The starting design was an antibody Fv against a DUF2845 domain-containing protein from Pseudomonas. All structures and substitution effects described here were computed, not measured.

Target: MRKLSLSIALLLSATAAEASLRCDKGIASKGDRSIEVQAKCGEAVSRSLVGYTQNANGDQEFPIEEWVYGPRNGMYYYLTFQGGRLQRIDSKRGN

Starting design: VH: EVQLVESGGGLVQPGGSLRLSCAASEFTISSYYMSWVRQAPGKGLEWVSVININGSTSYADSVKGRFTISRDSSKNTLYLQMNSLRAEDTAVYYCARMDKNIKFDYWGQGTLVTVSS VL: DIQMTQPPSPLFASVGDRVTITCRASQSIDYYLAWYQQKPGKAPKLLIYKATSLYSGVPSRFSGSGSETEFTLTISSLQPDDFATYYCQQLFKIPFTFGQGTKVEIK

In silico complex, binder last:
């Protein structure tokens, strides 16, 4: 099982997982609806479709979107939504 | 400018087959989600099928098992293979592009498929 | 499947009117909604995406609002070019269903 493991580790050394994101009007956490995140954190710098999730039959079901916030003290935050629900927050230093 | 040109429509008998093509210019079709959308005469729009960037496909229930969406990257062309055609498949068929902002921003002018005895 | 419901056609209006067209989803679609304009014999043209974003080149008299299940397309001052059929579409869940359309006709 050799892998990709080294390549993934190199990517992760540049990117960190976050449990939540503190925003002006609240804390964005896993499970939040996208409208709640927008109310707490304001408009994202960018939003892009990454893809659609697939069910057991391989059918495409719900959108996967990435929202970018920042820079905040040199950091950028990448919020991954699935079906309008926040699933993951990653951070990466800009510049 | 981005263009999509459908072709391959025509008159076909029930139970017959037809293959539609959609030639794309000024963008690479494999870099976008590509869809077929149809419109029966005097009726509204009905989404038919999509092929995503990774090649995965999905279909409306009304066509599942009979229609196959595909693409040929070397010809920058989208296809819809339609088998076991029925009268209710009579429509103008549009191809449309969906981008990362989740919008169908470019549409072809459509090709008419008539299924009739 | 997610059902999208629009007002019955036709909707009669005069040049200069403020026109609103509603679109209701049978379940929450978050903000994954687009609006299209279609004239006879022509392909649909995108107006609004992600519920509220104006597509490039679309006149600023068009706007979208709403989220979740209730959405509105507004034409602030109807122009002669705006007599057409308008469709909403959800892009939240496959199949990407459309509303049945609302035709705006001259009063």

Heavy- and light-chain residues carry H: and L:, target residues have no prefix, and numbering is sequential along each chain.

The Fv lay across the target's strands. H:Y33, H:M98 and L:F96 gathered around Y52, while CDR-H2 reached Q54 and Q60. H:K100 and L:I94 made backbone-to-backbone hydrogen bonds with L49 and E61, respectively. L:Y31, L:Y32 and L:K50 converged on E65, and the framework residue L:E68 formed a salt bridge with R33. Each round modified the parent, the best design up to that point.

## Round 1

L:F92L replaced a CDR-L3 phenylalanine that packed against F62, P63 and G83. The variant was predicted to bind more weakly and was dropped. Leucine kept F62 and G83 but missed P63, and the L:L91 backbone lost its hydrogen bond to Y52, although L:Y32 gained contact with G84. A flat ring probably covered this patch better than a smaller, branched side chain.

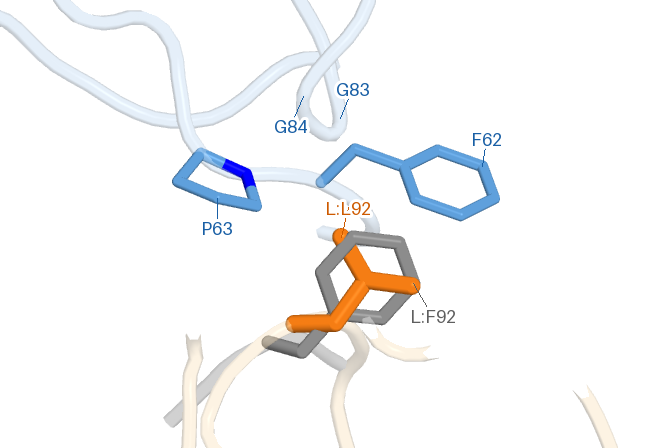
L:F92L beside F62, P63, G83 and G84, with the old side chain gray, the new one orange and target residues blue. Dashes in these pictures mark polar contacts in a single prediction; the text counts only contacts that most of the models share.

## Round 2

H:K100Y, L:D30V, L:Y32D and L:L91M were made together. H:K100 had touched S48 besides pairing with L49, while L:D30, L:Y32 and the L:L91 backbone had hydrogen-bonded to S34, E65 and Y52, respectively.

Predicted affinity fell sharply. H:Y100 kept the backbone pairing, but L:V30 and L:M91 only grazed the target. L:D32 put a negative charge beside E65, which also lost its bond from L:Y31. Repulsion plausibly contributed, outweighing new bonds to R33 and R47, but no substitution was isolated.

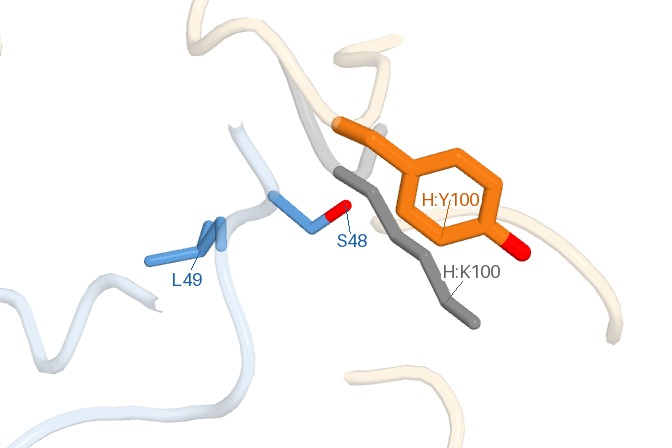
H:K100Y beside S48 and L49.

## Round 3

This round combined H:N52S, H:S56N, H:I102Y and L:L91I. H:N52 and H:S56 had supplied hydrogen bonds to Q60 and Q54, H:I102 had rested against L49 and E65, and L:L91 had bonded to Y52 through its backbone. Predicted binding was greatly reduced. The variant could not be placed reliably on the target, so no contacts were available to explain the loss.

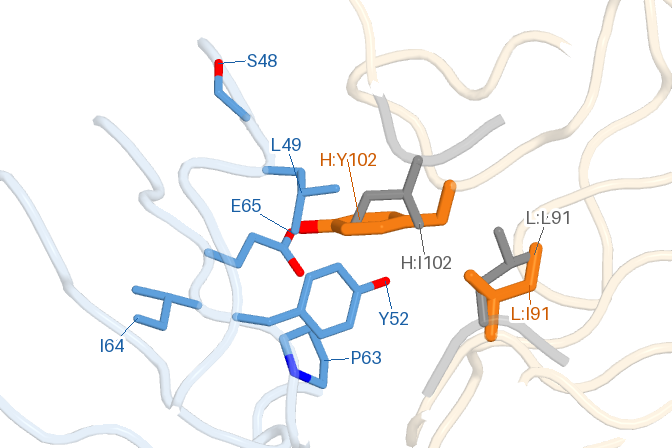
H:I102Y and L:L91I with S48, L49, Y52, P63, I64 and E65.

## Round 4

H:S56R lengthened a CDR-H2 residue that had hydrogen-bonded to Q54 and, through its backbone, to Q60. The design was predicted to bind more tightly and became the parent. Arginine bonded to Q54 and lay against both glutamines, while L:I94 gained contact with Y52. Its long stem probably added packing that serine could not offer, without giving up a hydrogen-bond donor.

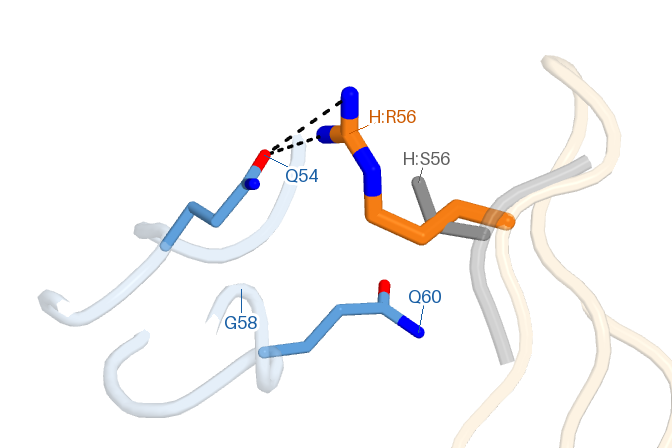
H:S56R near Q54, G58 and Q60.

## Round 5

L:K93Y and L:F96M both altered CDR-L3. In the parent, the lysine lay against E61 and F62 and formed a salt bridge with E61, and the phenylalanine touched Y52. Predicted binding was essentially unchanged, so the parent stayed. Both replacements preserved the packing, though the salt bridge disappeared and L:K50 sat near the like-charged R47. That bridge appeared dispensable, unless the two substitutions offset each other.

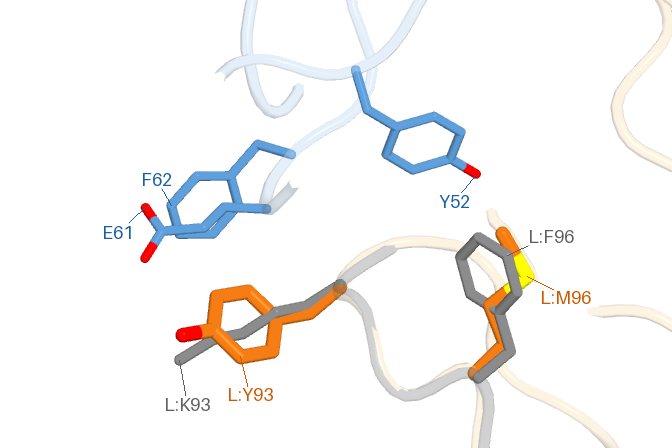
L:K93Y and L:F96M with Y52, E61 and F62.

## Round 6

H:I29V shortened a CDR-H1 residue that made no consistent contact with the target. Predicted affinity stayed level, and the substitution was not kept. Valine was also outside the interface, where losing one carbon presumably mattered little.

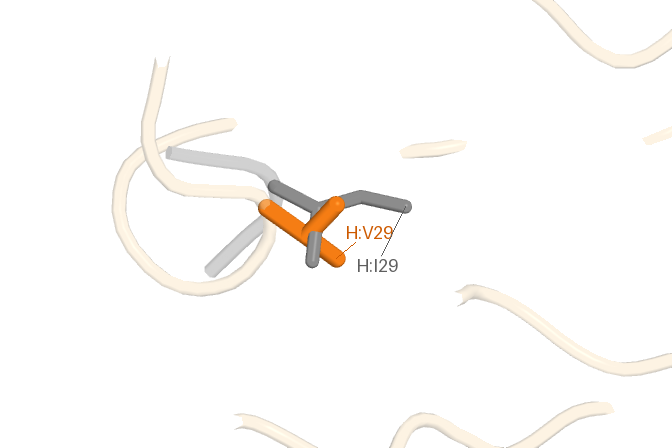
H:I29V, with no target residue near enough to draw.

## Round 7

L:D30N and L:F96W changed an aspartate that bonded to S34 and touched G84, and the ring beside Y52. The pair was predicted to bind about as tightly as the parent and was set aside. Asparagine kept the S34 bond, which therefore seemed not to need a charge. Tryptophan still met Y52, but H:M98 and L:I94 no longer did, and the backbone bond to E61 was lost. The larger ring may simply have taken over its neighbours' packing.

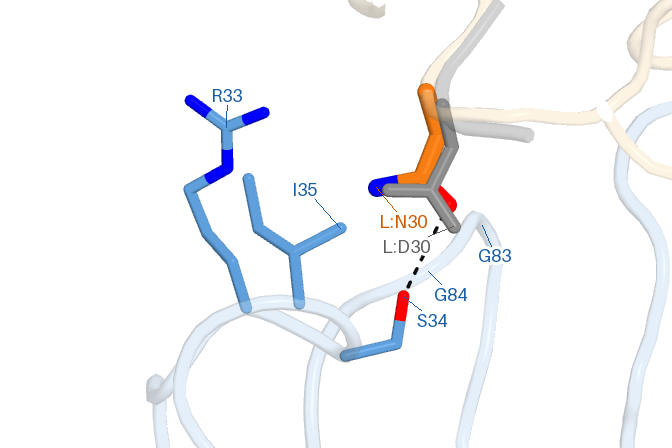
L:D30N near R33, S34, I35, G83 and G84.

## Round 8

H:K100W was paired with L:P95K. The CDR-H3 lysine had touched S48 and paired with the L49 backbone, whereas the proline had no lasting target contact.

Predicted affinity rose, and both substitutions were carried forward. Tryptophan kept the backbone bond and packed against L49, and L:K50 gained a bond to the R47 backbone. L:K95 stayed off the target. Either the new hydrophobic contact or a change in CDR-L3 flexibility could have been responsible.

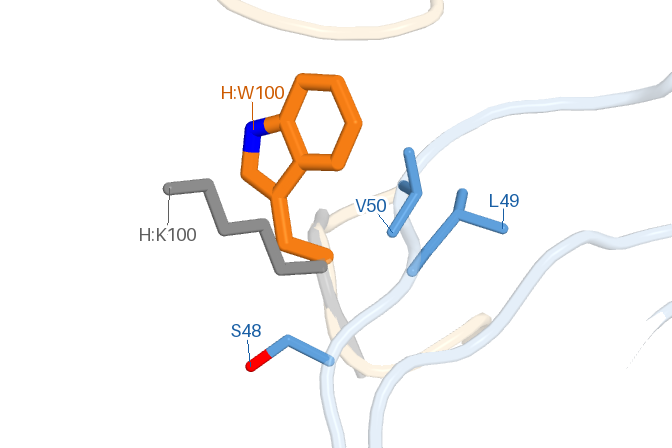
H:K100W beside S48, L49 and V50.

## Round 9

L:F92L was tried on the new parent, where phenylalanine still covered F62, P63 and G83. Predicted binding was again reduced. This time leucine reached all three residues and L:Y32 again met G84, but L:K50 lost its bond to R47. The missing P63 contact in round 1 was thus an incomplete explanation, and the ring's breadth or shape more likely mattered.

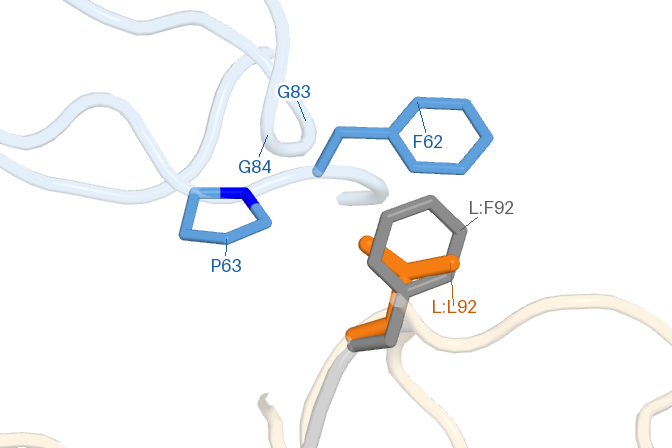
L:F92L with F62, P63, G83 and G84.

## Round 10

L:Y31H and L:Y32L replaced adjacent CDR-L1 tyrosines. The first had packed against R47, E65 and W67 and hydrogen-bonded to the latter two, while the second had packed against P63 and E65 and bonded to E65.

Predicted affinity fell, and the parent was retained. Histidine only brushed the target and leucine kept just P63. E65 thus lost both tyrosine hydroxyls and had the acidic L:D30 nearby, a probably unfavorable setting for a carboxylate.

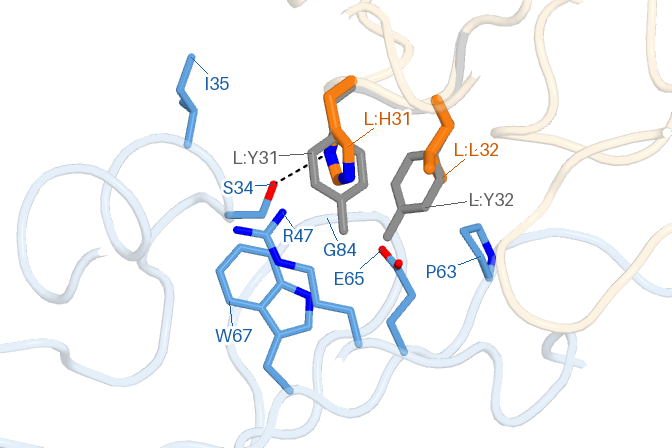
L:Y31H and L:Y32L with S34, I35, R47, P63, E65, W67 and G84.

## Round 11

H:Y33T removed a CDR-H1 ring that packed against Y52 and hydrogen-bonded to its backbone. The variant was predicted to bind far more weakly. Threonine made no sustained contact, and packing between H:W100 and L49 and between L:D30 and G84 also vanished. Despite its hydroxyl, threonine was apparently too short to replace a ring that helped seat the wider interface.

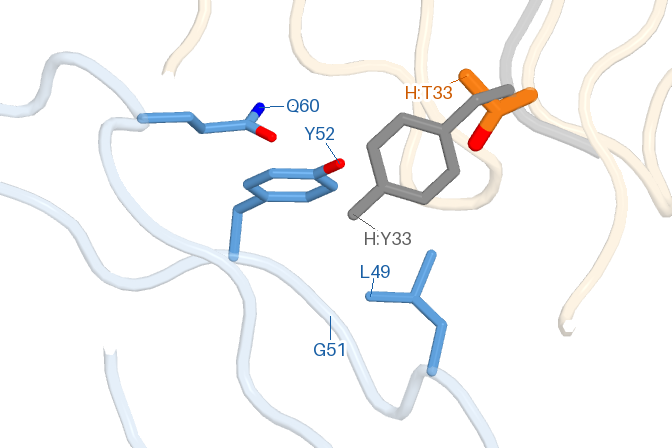
H:Y33T near L49, G51, Y52 and Q60.

## Round 12

H:R56Y and L:Y31N changed the arginine lying across Q54 and Q60 and the tyrosine spanning R47, E65 and W67. Predicted binding was reduced. H:Y56 touched only Q60, and L:N31 merely skimmed S34. L:Y32 gained a bond to the G84 backbone, but H:Y33, L:D30 and L:K50 each lost a hydrogen bond. Both replacements gave up polar contacts, so either could have caused the decline.

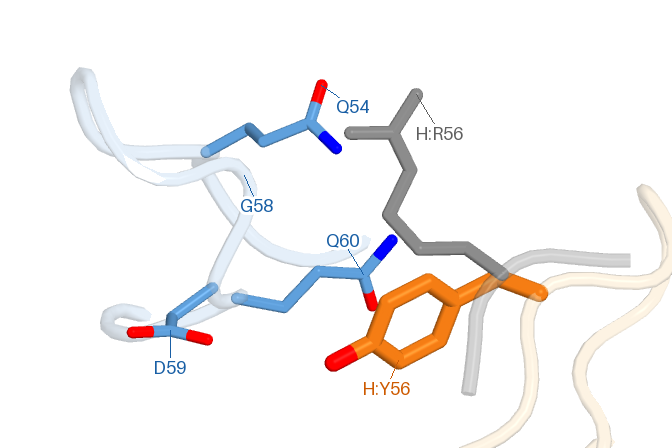
H:R56Y near Q54, G58, D59 and Q60.

## Round 13

The reversion H:W100K came with H:K103R, L:Y32Q and L:Y55E. H:W100 had packed and paired with L49, and L:Y32 had covered P63 and bonded to E65. The other two residues had no regular target contact.

Predicted binding improved, making this the parent. H:K100 retained the backbone pairing and L:Q32 the E65 bond, so neither ring was indispensable. H:R103 and L:E55 remained off the target. L:K50 gained packing against R47, but H:Y33 lost its bond to Y52 and L:D30 sat near E65. These contacts did not explain the gain.

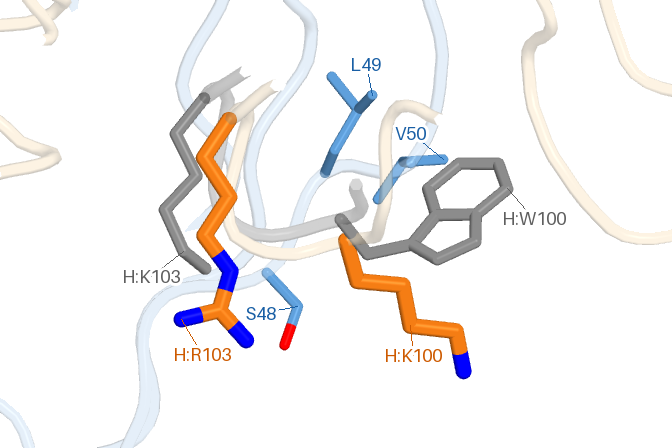
H:W100K and H:K103R with S48, L49 and V50.

## Round 14

H:R56L, H:S58D, H:K100S and L:D30Y altered residues that had hydrogen-bonded to the G58 backbone, Q60, the L49 backbone and S34, respectively. Predicted affinity fell steeply. The Fv adopted a different pose, with H:L56 against S34, I35, Q38 and W67, H:S100 against Y52, H:D58 just reaching R47, and L:Y30 disengaged. Changing several polar anchors at once may have undermined the original orientation.

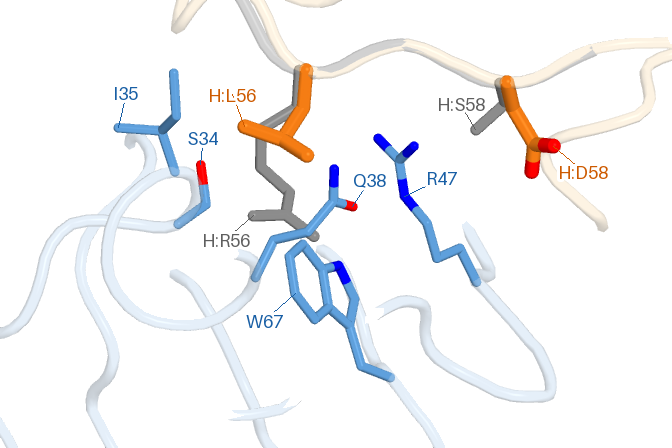
H:R56L and H:S58D with S34, I35, Q38, R47 and W67, the old binder laid onto the new pose.

## Round 15

This round joined H:N52Y, H:T57R, H:K100L and H:I102Y. H:N52 had bonded to Q60, which H:T57 lightly touched, H:K100 had paired with L49, and H:I102 had packed against L49 and E65.

The variant was predicted to bind much more weakly. H:Y52 bonded to E61, H:Y102 bonded to E65, H:L100 added packing against L49, and H:R57 stayed clear. However, the CDR-H2 bonds to Q60 and G58 disappeared, as did the H:Y33 contact with L49. The added bulk may have disturbed more useful interactions than it created.

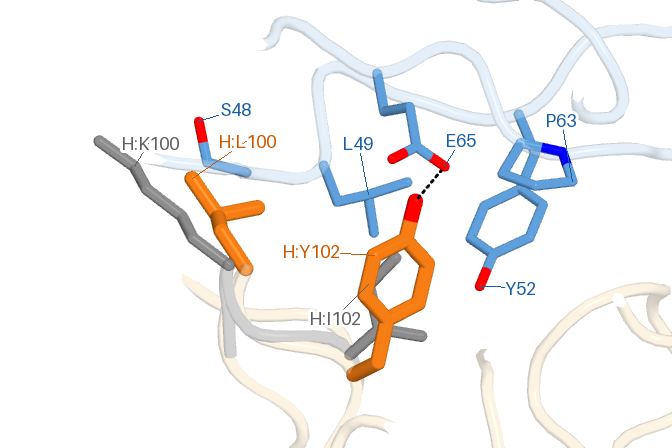
H:I102Y and H:K100L with S48, L49, Y52, P63 and E65.

## Round 16

H:R56N, H:M98Q, L:D30N and L:F92L changed the contacts with Q54 and G58, with Y52, with S34, and with the F62 patch, respectively. Predicted binding was greatly reduced, and no trustworthy pose emerged. L:F92L had been unfavorable alone, but the others' contributions could not be separated.

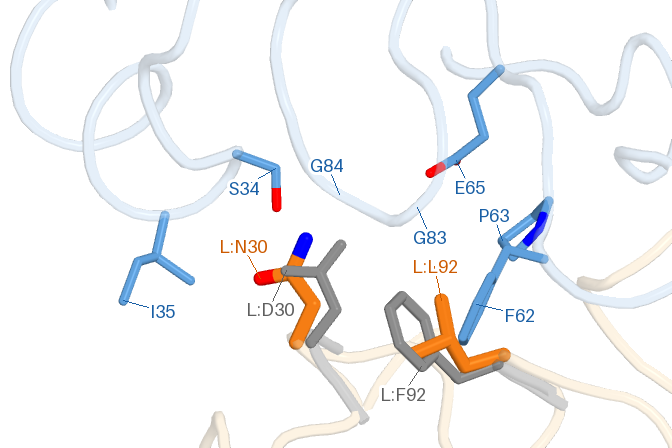
L:F92L and L:D30N with S34, I35, F62, P63, E65, G83 and G84, the variant laid onto the earlier design's pose.

## The resulting design

The round 13 design was the best overall, with a confidently modelled interface and much higher predicted affinity than the start. It carried H:S56R, H:K103R, L:Y32Q, L:Y55E and L:P95K, of which only H:S56R had been tested alone.

Final design: VH: EVQLVESGGGLVQPGGSLRLSCAASEFTISSYYMSWVRQAPGKGLEWVSVININGRTSYADSVKGRFTISRDSSKNTLYLQMNSLRAEDTAVYYCARMDKNIRFDYWGQGTLVTVSS VL: DIQMTQPPSPLFASVGDRVTITCRASQSIDYQLAWYQQKPGKAPKLLIYKATSLESGVPSRFSGSGSETEFTLTISSLQPDDFATYYCQQLFKIKFTFGQGTKVEIK

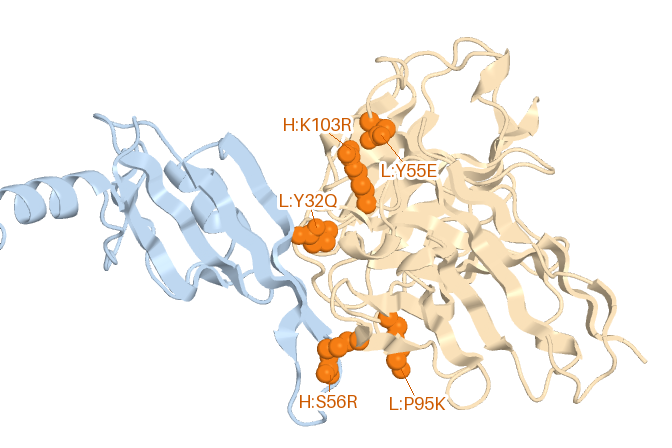
The final complex, target pale blue and binder pale orange, with side chains that differ from the start as orange spheres.

## What the target wants

The predictions favored aromatic cover at two sites: H:Y33 against L49 and Y52, and L:F92 against F62, P63 and G83. They also favored a long hydrogen-bond donor, H:R56, beside Q54, and were consistent with keeping the small polar H:N52 and H:S58 at Q60.

E65 appeared to want hydrogen-bond donors. Tyrosine or glutamine served at L:32, while L:Y31, which also engaged R47 and W67, looked worth preserving, though it was never changed alone. At H:100, the backbone bond to L49 persisted with several side chains, and L:93 and L:96 tolerated alternatives that kept their packing.

The predictions argued against shrinking H:Y33 or L:F92 and, less directly, against an acid at L:32 or replacing several of the CDR-H2 hydrogen-bonding residues and their neighbours at once.